The starting design was an antibody Fv modelled against the YcgL domain of the putative HAD-like hydrolase Noc_2718 from Nitrosococcus oceani, where it lay across a patch of strands and the adjoining loops. All structures and binding outcomes described here came from computation, and none was measured.

Target sequence: QSCAIYRSCKRNDSYLYVESQDDFSRVPGKLLEMLGKLEFVMRLELRPEISLAQANTREVMQMLREKGYFLQLSSREYRRS

Starting design: VH: QVQLQESGPGLVKPSETLSLTCTVSGFSISGNDWHWVRQAPGKGLEWLGVIDNNGSTKYNTPFTSRLTISVDTSKNQFSLKLSSVTAADTAVYYCARLELFYFDHWGQGTLVTVSS VL: EIVLTQSPDFQSVTPKEKVTITCRASQSVYMALHWYQQKPDQSPKLLIKHSNALESGIPSRFSGSGSGTDFTLTINSLEAEDAATYYCQQNYSSPATFGQGTKLEIK

Structure prediction before any mutation:
């Protein structure tokens, strides 16, 4: 499964996966508005054994096939010690 | 800002268990992938293992029988135990956070010496 | 497991010179190759992510390039503070692995 990863400049720690670089045609318009400007990170070939931080690679591959995108929202709660 | 700090005994006897704790601040321990990496004196970096955001662990092959990584969410900490240590386990031990494919935050590192 | 091989192991360099360090992966990691700087008694510091993206706060004299199996870290005008050991790293495929390191010293 080929994909391209983008990072949201507006929502730090959020990543958008699409099937092809620069092809956002299958991404909902409201989602693109929420994410704002997107910075290209990389292209890669996803396989089930690939290690993705905070995401299940098989689920990502399934979502890409079914919807044409996968959104990784890494909203983290910050704790004071 | 995320900060990681290793703690634990700096001296461990051969055949005993090396035990370290990484205290995380600035992030909740939940929802992140937490790693241990070590570096023997004068040597390169060696990845030991990970505990992921679901609590699942994966260990580098040489350590699968001796290594345990665990998390304590109430204390915002994760830990390493390495059993049956020898002098070859003498190293600086780092905890680290994985972002996508790279380690964006590292602890300060703590030297553990295995000696009689 | 993906083996990363760096070259050279060691280099003694004069300030203001251009320095090139290479990293070769035993199989393709696409652009998921990252570079760290480590000074004596310090933890590694991320310099370059995703082959060519400069980490925030890193001087622009550092740059990276490459994809697939062959990658390069470049320091365009070496400064004395750049004396350190440099590591490439991948976690495209588990286990995460590091190159053996390249030590730069100042003449």
């Amino acid at each position: 499964q080929s994909c391209a990863i983008y990072r949201s400049c507006k929502r730090n720690d959020s990543y958008l996966y699409v099937e092809s670089q620069d092809d956002f045609s299958r991404v909902p318009g409201k989602l693109l508005e929420m994410l704002g400007k997107l910075e290209f990170v990389m292209r890669l070939e996803l396989r089930p054994e690939i290690s993705l931080a905070q995401a299940n690679t098989r689920e990502v591959m399934q979502m890409l096939r079914e919807k044409g995108y996968f959104l990784q929202l890494s909203s983290r709660e910050y704790r004071r010690s | 800002q995320v900060q990681l700090q290793e703690s634990g005994p700096g001296l461990v006897k051969p055949s005993e268990t090396l035990s370290l704790t990484c205290t995380v601040s600035g992030f909740s321990i939940s929802g992140n992938d937490w790693h241990w990496v070590r570096q023997a004196p004068g040597k390169g970096l060696e990845w030991l293992g990970v505990i992921d955001n679901n609590g699942s662990t994966k260990y580098n092959t040489p350590f699968t029988s001796r290594l345990t990584i665990s998390v304590d969410t109430s204390k915002n900490q994760f830990s390493l135990k390495l059993s049956s240590v020898t002098a070859a386990d003498t190293a600086v031990y780092y905890c680290a956070r994985l972002e996508l494919f790279y380690f964006d935050h590292w602890g300060q590192g703590t030297l553990v010496t295995v000696s009689s | 497991e993906i083996v990363l091989t760096q070259s050279p192991d060691f280099q003694s360099v004069t300030p203001k010179e251009k320095v090139t360090i290479t990293c070769r992966a035993s199989q393709s990691v696409y652009m998921a190759l990252h570079w760290y700087q480590q000074k004596p008694d310090q933890s590694p510091k991320l310099l370059i992510k995703h082959s060519n993206a400069l980490e925030s706060g890193i001087p622009s004299r550092f740059s990276g390039s490459g994809s697939g199996t062959d990658f390069t870290l470049t320091i365009n005008s070496l400064e004395a503070e750049d004396a350190a050991t440099y590591y490439c790293q991948q976690n495209y495929s588990s286990p995460a692995t590091f190159g053996q390191g390249t030590k730069l010293e100042i003449k």

Residues are numbered sequentially along each chain, not by an antibody scheme, and binder residues are marked heavy or light. In CDR-H3, heavy L98 rested on target A53 and made a backbone hydrogen bond to Q54. Heavy E99 and L100 lay against target Y15, with the glutamate also near target D13, and heavy F101 covered target M42, L44 and L52. The light chain met target V41, M42, L44, E45, I50 and S51, while the other heavy loops reached target Q54, R76 and E77.

## Variant 1: heavy 31 and 53

Heavy G31Q + N53Q ranked worse than the starting design. Heavy N53 had rested against target Q54, which heavy G31 only grazed. The variant could not be placed reliably, so its contacts offered no explanation.

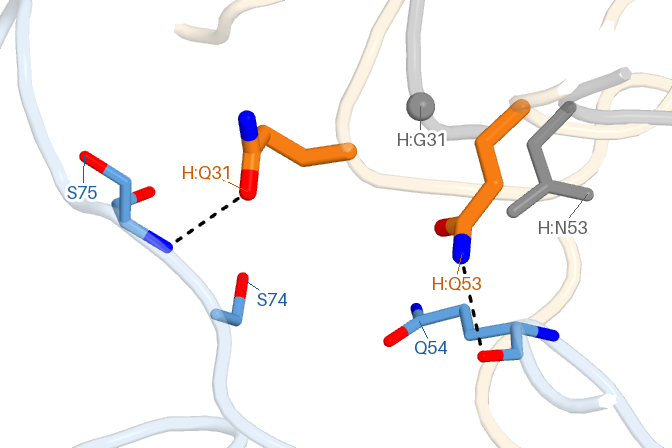
Heavy G31Q + N53Q near target Q54, S74 and S75, with old side chains gray, new ones orange and target residues blue. Throughout, dashed lines are the polar contacts of just the one model drawn; the text goes by what most predictions agree on, which may be fewer bonds.

## Variant 2: heavy 27 and 100, light 30

Heavy F27I + heavy L100V + light Y30W underperformed the start in silico. The original residues had contacted target R76, Y15 and the L44–E45 segment, respectively. Shrinking two side chains and enlarging another may have spoiled the fit, but the new pose was uncertain.

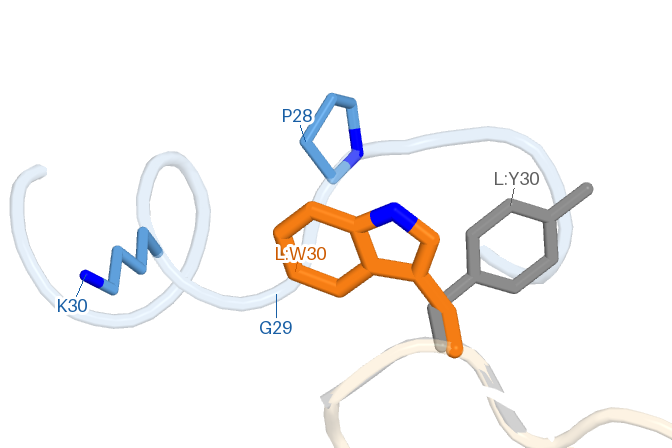
Light Y30W with target P28, G29 and K30, the old binder laid onto the new pose.

## Variant 3: heavy 100, light 30

Predicted binding was weaker with heavy L100I + light Y30N. The former moved the branch point of a side chain that had met target Y15, and the latter removed a ring from target L44 and E45. Either could have cost nonpolar contact, although no dependable pose showed this.

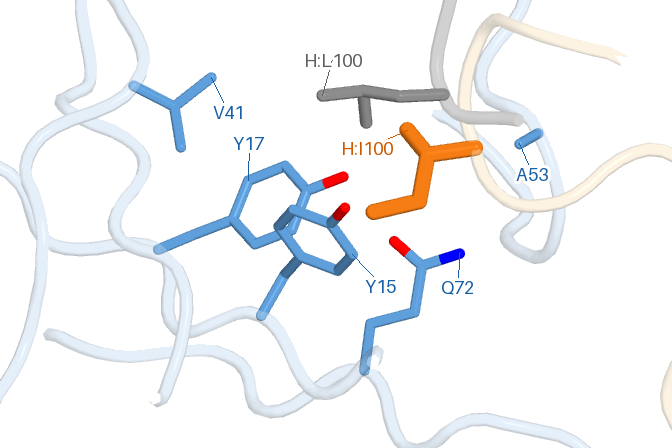
Heavy L100I among target Y15, Y17, V41, A53 and Q72.

## Variant 4: heavy 27 and 101

Heavy F27Y + F101Q was computed to be unfavorable. Heavy F27 had lain against target R76, and heavy F101 against the hydrophobic target M42, L44 and L52. A polar amide may suit that patch poorly, but the geometry was unresolved and neither replacement was tested alone.

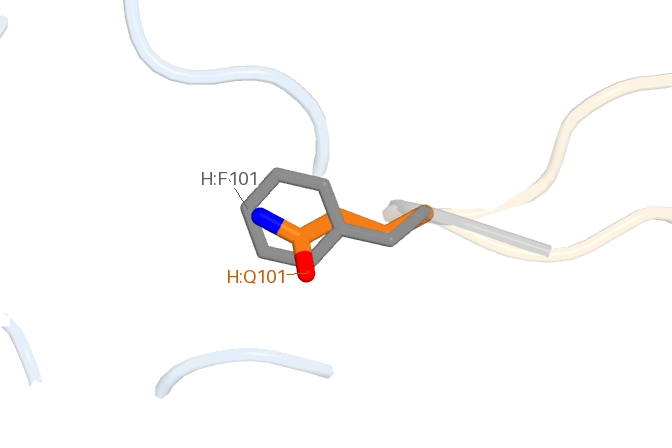
Heavy F101Q, with the old binder overlaid on the new pose and no target residue near enough to draw.

## Variant 5: heavy 31

On its own, heavy G31R was expected to hurt binding. A glycine that had just brushed target Q54 became a long, charged residue with less backbone freedom. Without a trustworthy pose, the cause remained open.

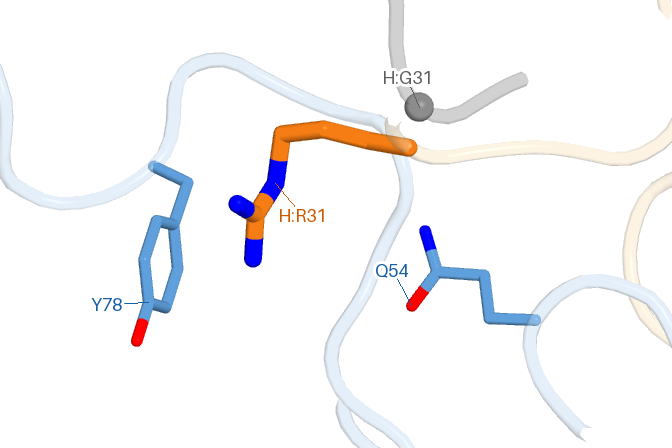
Heavy G31R beside target Q54 and Y78.

## Variant 6: heavy 98 and 101, light 31

Heavy L98Q + heavy F101Y + light M31I ranked worse than the start. The heavy replacements added polar groups where nonpolar side chains had met target A53, M42, L44 and L52, whereas light M31 had scarcely reached target M42. Burying those groups may have been costly, but the model gave no firm placement.

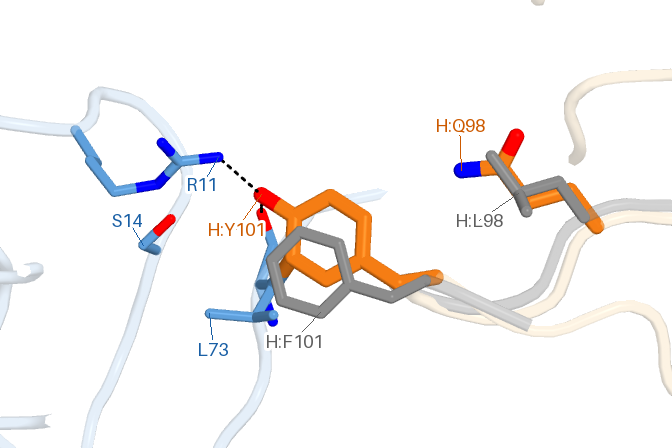
Heavy F101Y + L98Q with target R11, S14 and L73, the old binder superimposed on the new pose.

## Variant 7: heavy 99 and 101

Heavy E99M + F101W underperformed in silico, leaving the start as the running best. Methionine removed the negative charge near target D13, but also the group that had hydrogen-bonded to Y15. Tryptophan added bulk where phenylalanine had met the hydrophobic patch. Their new contacts could not be established.

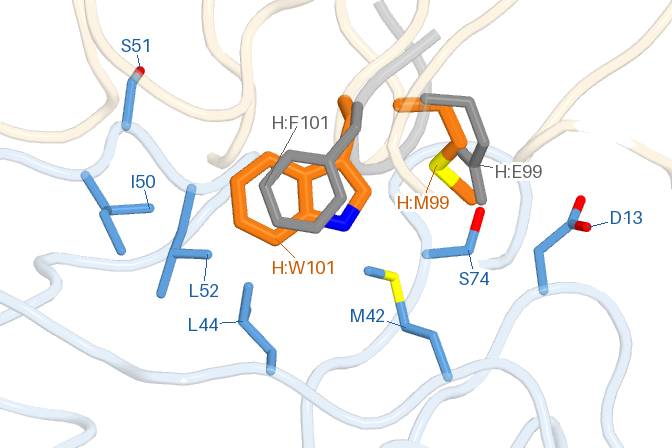
Heavy F101W + E99M with target D13, M42, L44, I50, S51, L52 and S74.

## Variant 8: heavy 101

Heavy F101T ranked better and became the running best. Where phenylalanine had pressed against target M42, L44 and L52, threonine only skimmed M42, S51 and L52. Light A32 also lost its contact with target M42. Reduced contact does not itself explain a gain, though a small residue may have let the loop settle with less strain.

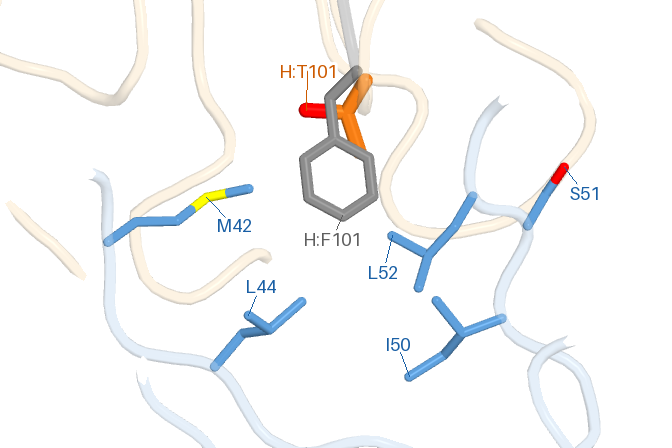
Heavy F101T facing target M42, L44, I50, S51 and L52.

## Variant 9: heavy 99

With heavy E99W, predicted binding was far weaker than for the running best. Glutamate had hydrogen-bonded to target Y15 despite the nearby D13, and tryptophan yielded no reliable pose. The large indole probably did not fit this polar site.

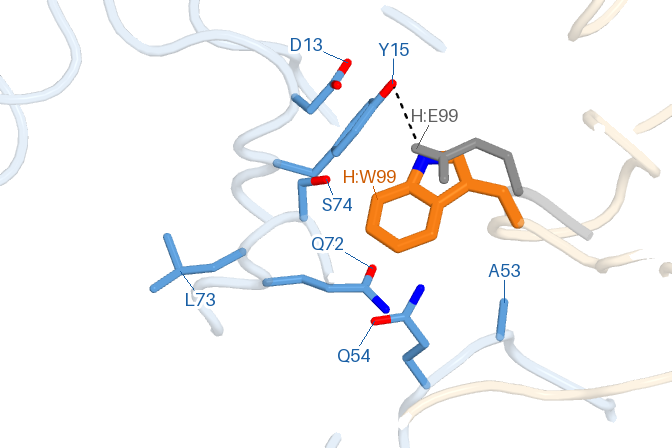
Heavy E99W amid target residues including D13, Y15, A53 and Q54.

## Variant 10: light 93

Light S93I left the ranking about the same and was not kept. Serine had made no consistent contact, whereas isoleucine leaned on target I50. Light S94 gained a backbone hydrogen bond to target S51 and heavy S28 met target E77, but heavy F27 left target R76. These shifts may have cancelled out.

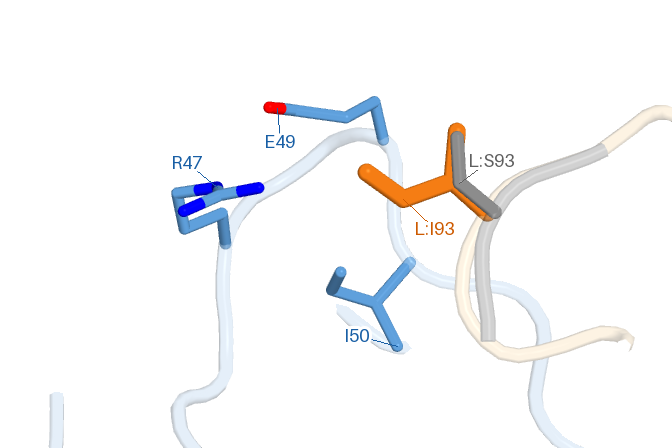
Light S93I near target R47, E49 and I50.

## Variant 11: heavy 28, 52 and 53

Heavy S28I + D52K + N53F slightly outperformed the running best in silico and was carried forward. Heavy I28 rested on target R80, where serine had only grazed R79. Heavy K52 hydrogen-bonded to the target L52 backbone, whereas aspartate had lacked a steady partner. Heavy F53 extended the asparagine's contact with target Q54 to A55, as a broad ring can. Any of these could have supplied the small gain.

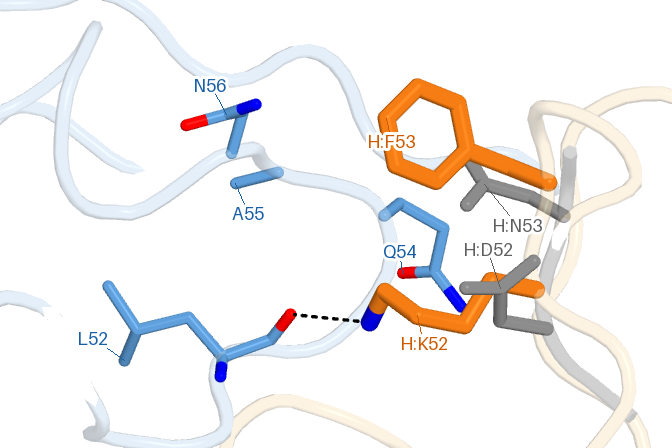
Heavy N53F + D52K along target L52, Q54, A55 and N56.

## Variant 12: heavy 31, light 92

Heavy G31R + light Y92L was computed to be favorable and became the running best. Light L92 kept the tyrosine's contact with target I50 and backbone bond with S51, but gave up L44 and E45. Heavy R31, like glycine, hardly touched target Q54 and S75. Nearby, however, heavy G26 and I28 formed backbone bonds with target E77 and S75, while heavy K52 lost its bond to target L52. Since heavy G31R alone had ranked worse in the starting design, either its effect depended on context or light Y92L outweighed it.

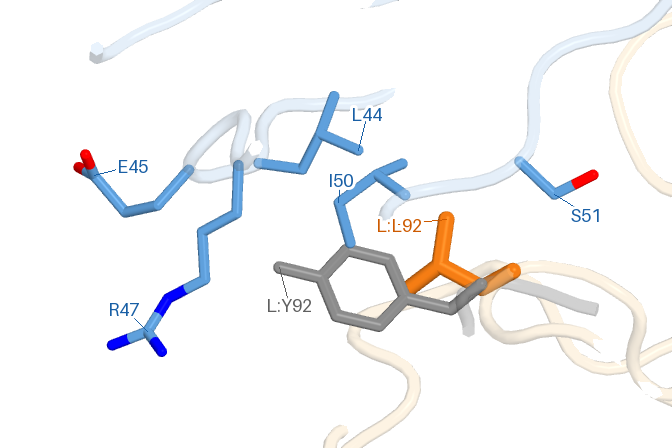
Light Y92L beside target L44, E45, R47, I50 and S51.

## Variant 13: heavy 53 and 98, light 92

Heavy F53Y + heavy L98K + light L92Y was expected to hurt binding and was dropped. Each position kept its contacts and gained hydrogen bonding: heavy Y53 to the target N56 backbone, heavy K98 to target S51, and light Y92 to the target E45 backbone. The added bonds may not have repaid the cost of placing a charge against the nonpolar target A53. Light Y30 also lost contact with target L44.

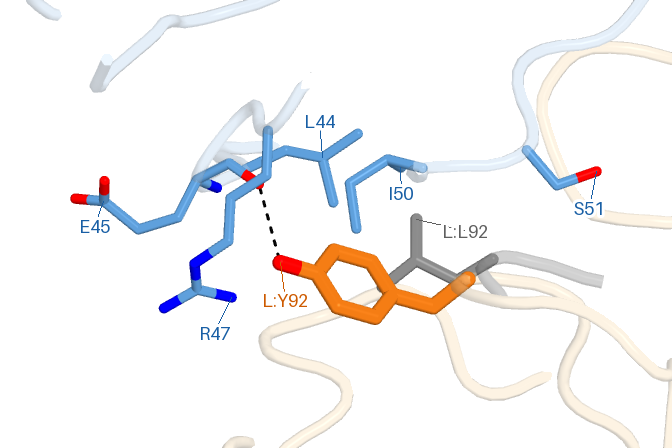
Light L92Y with target L44, E45, R47, I50 and S51.

## Variant 14: heavy 98 and 99

Predicted binding was far stronger with heavy L98V + E99N, which became the running best. Valine preserved the leucine's contacts with target A53 and Q54 using less bulk. Asparagine kept the hydrogen bond to target Y15 and bonded to D13, where glutamate had presented a like charge. Heavy R97 gained a salt bridge to target D13, although it also neared target R76, and heavy L100 reached target I5. Relieved repulsion and a better-seated loop were both plausible contributors, but neither replacement was isolated.

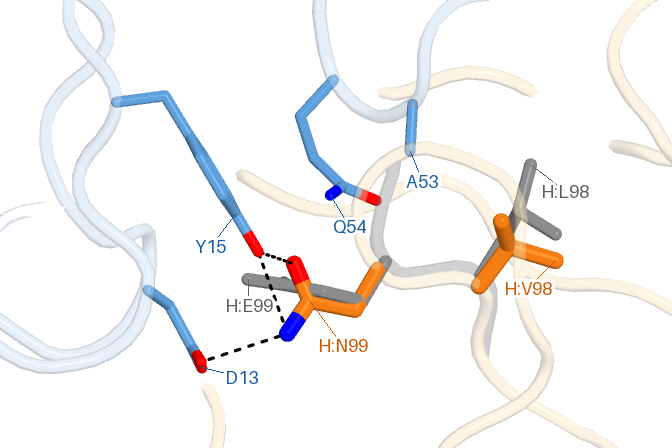
Heavy E99N + L98V against target D13, Y15, A53 and Q54.

## Variant 15: heavy 53 and 100

Heavy F53Q + L100V ranked far worse than the running best. Heavy L100 had spanned target I5, Y15 and M42. Of these, the shorter valine reached only Y15, although it kept the backbone bond with target A53. Heavy Q53 hydrogen-bonded to the target Q54 backbone but lost the ring's contact with A55. Diminished nonpolar contact at either site could account for the fall.

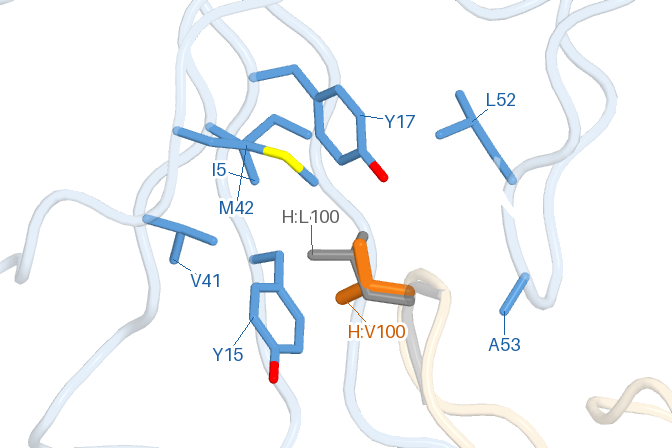
Heavy L100V among target I5, Y15, Y17, V41, M42, L52 and A53.

## Variant 16: heavy 99, light 30

Heavy N99E + light Y30E was roughly neutral in silico and was not adopted. Glutamate restored the like charge near target D13, and heavy R97 lost its salt bridge. Light E30 kept the tyrosine's contact with target L44 and added a bond to the E45 backbone. Either the light replacement compensated, or heavy N99 mattered less than its contacts suggested and heavy V98 more.

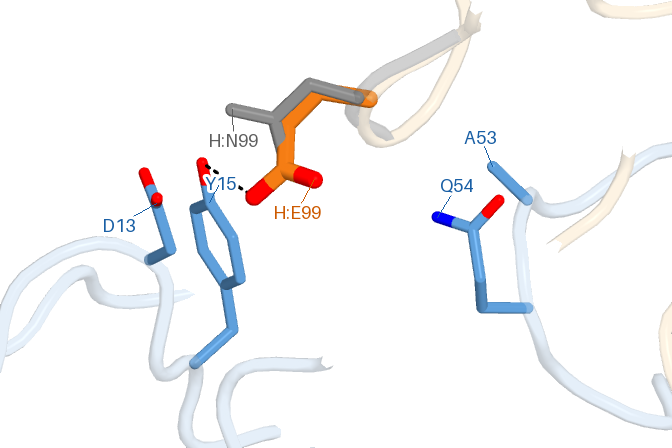
Heavy N99E next to target D13, Y15, A53 and Q54.

## Variant 17: heavy 27, light 30

Heavy F27D + light Y30M was computed to be strongly unfavorable. Heavy F27 had lain against target R76, but aspartate made no lasting contact despite its complementary charge. Heavy N32 and D33 lost hydrogen bonds to target S75 and Q54, while heavy R31 gained bonds to target S75 and R76. Light M30 retained target L44 and added E45, so a disturbed CDR-H1 seemed the likelier, though unproven, cause.

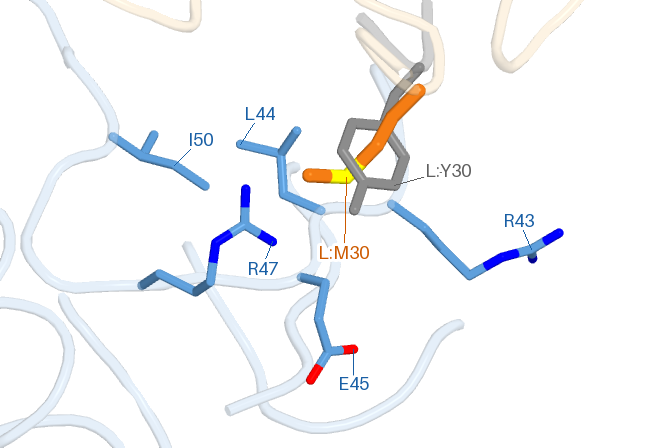
Light Y30M beside target R43, L44, E45, R47 and I50.

## The resulting design

The overall best was variant 14, which ranked far better than the start and had a confidently predicted interface. It carried heavy S28I + G31R + D52K + N53F + L98V + E99N + F101T, together with light Y92L.

Final design: VH: QVQLQESGPGLVKPSETLSLTCTVSGFIISRNDWHWVRQAPGKGLEWLGVIKFNGSTKYNTPFTSRLTISVDTSKNQFSLKLSSVTAADTAVYYCARVNLTYFDHWGQGTLVTVSS VL: EIVLTQSPDFQSVTPKEKVTITCRASQSVYMALHWYQQKPDQSPKLLIKHSNALESGIPSRFSGSGSGTDFTLTINSLEAEDAATYYCQQNLSSPATFGQGTKLEIK

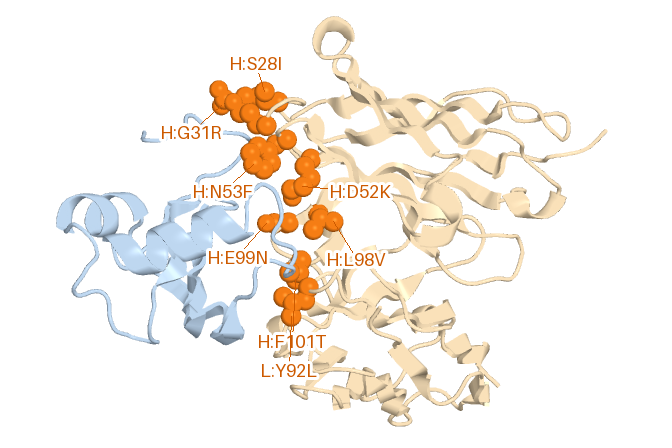
The whole final complex, with the target pale blue, the binder pale orange and side chains that differ from the start as orange spheres.

The predictions favored an interface centered on CDR-H3. This meant a compact nonpolar residue at heavy 98 against target A53, a leucine at heavy 100 reaching target I5, Y15 and M42, and a small threonine at heavy 101. A modest polar side chain at heavy 99 suited target Y15, and a neutral one accompanied the salt bridge from heavy R97 to target D13. Around this core, the favored design placed aromatic rings at heavy 27 on target R76 and at heavy 53 on target Q54 and A55. Heavy N32 and D33 hydrogen-bonded to target S75 and Q54, while light Y30, M31, A32, H50 and L92 covered the hydrophobic target V41, M42, L44 and I50.

The clearest predicted liabilities were tryptophan at heavy 99 and phenylalanine in place of threonine at heavy 101. Combined replacements argued more tentatively against beta-branching at heavy 100, polar or charged residues at heavy 98, and removing the rings at heavy 27 and 53. Extra contacts or hydrogen bonds did not reliably strengthen predicted binding, which appeared to depend more on matching each side chain's size and polarity to its site.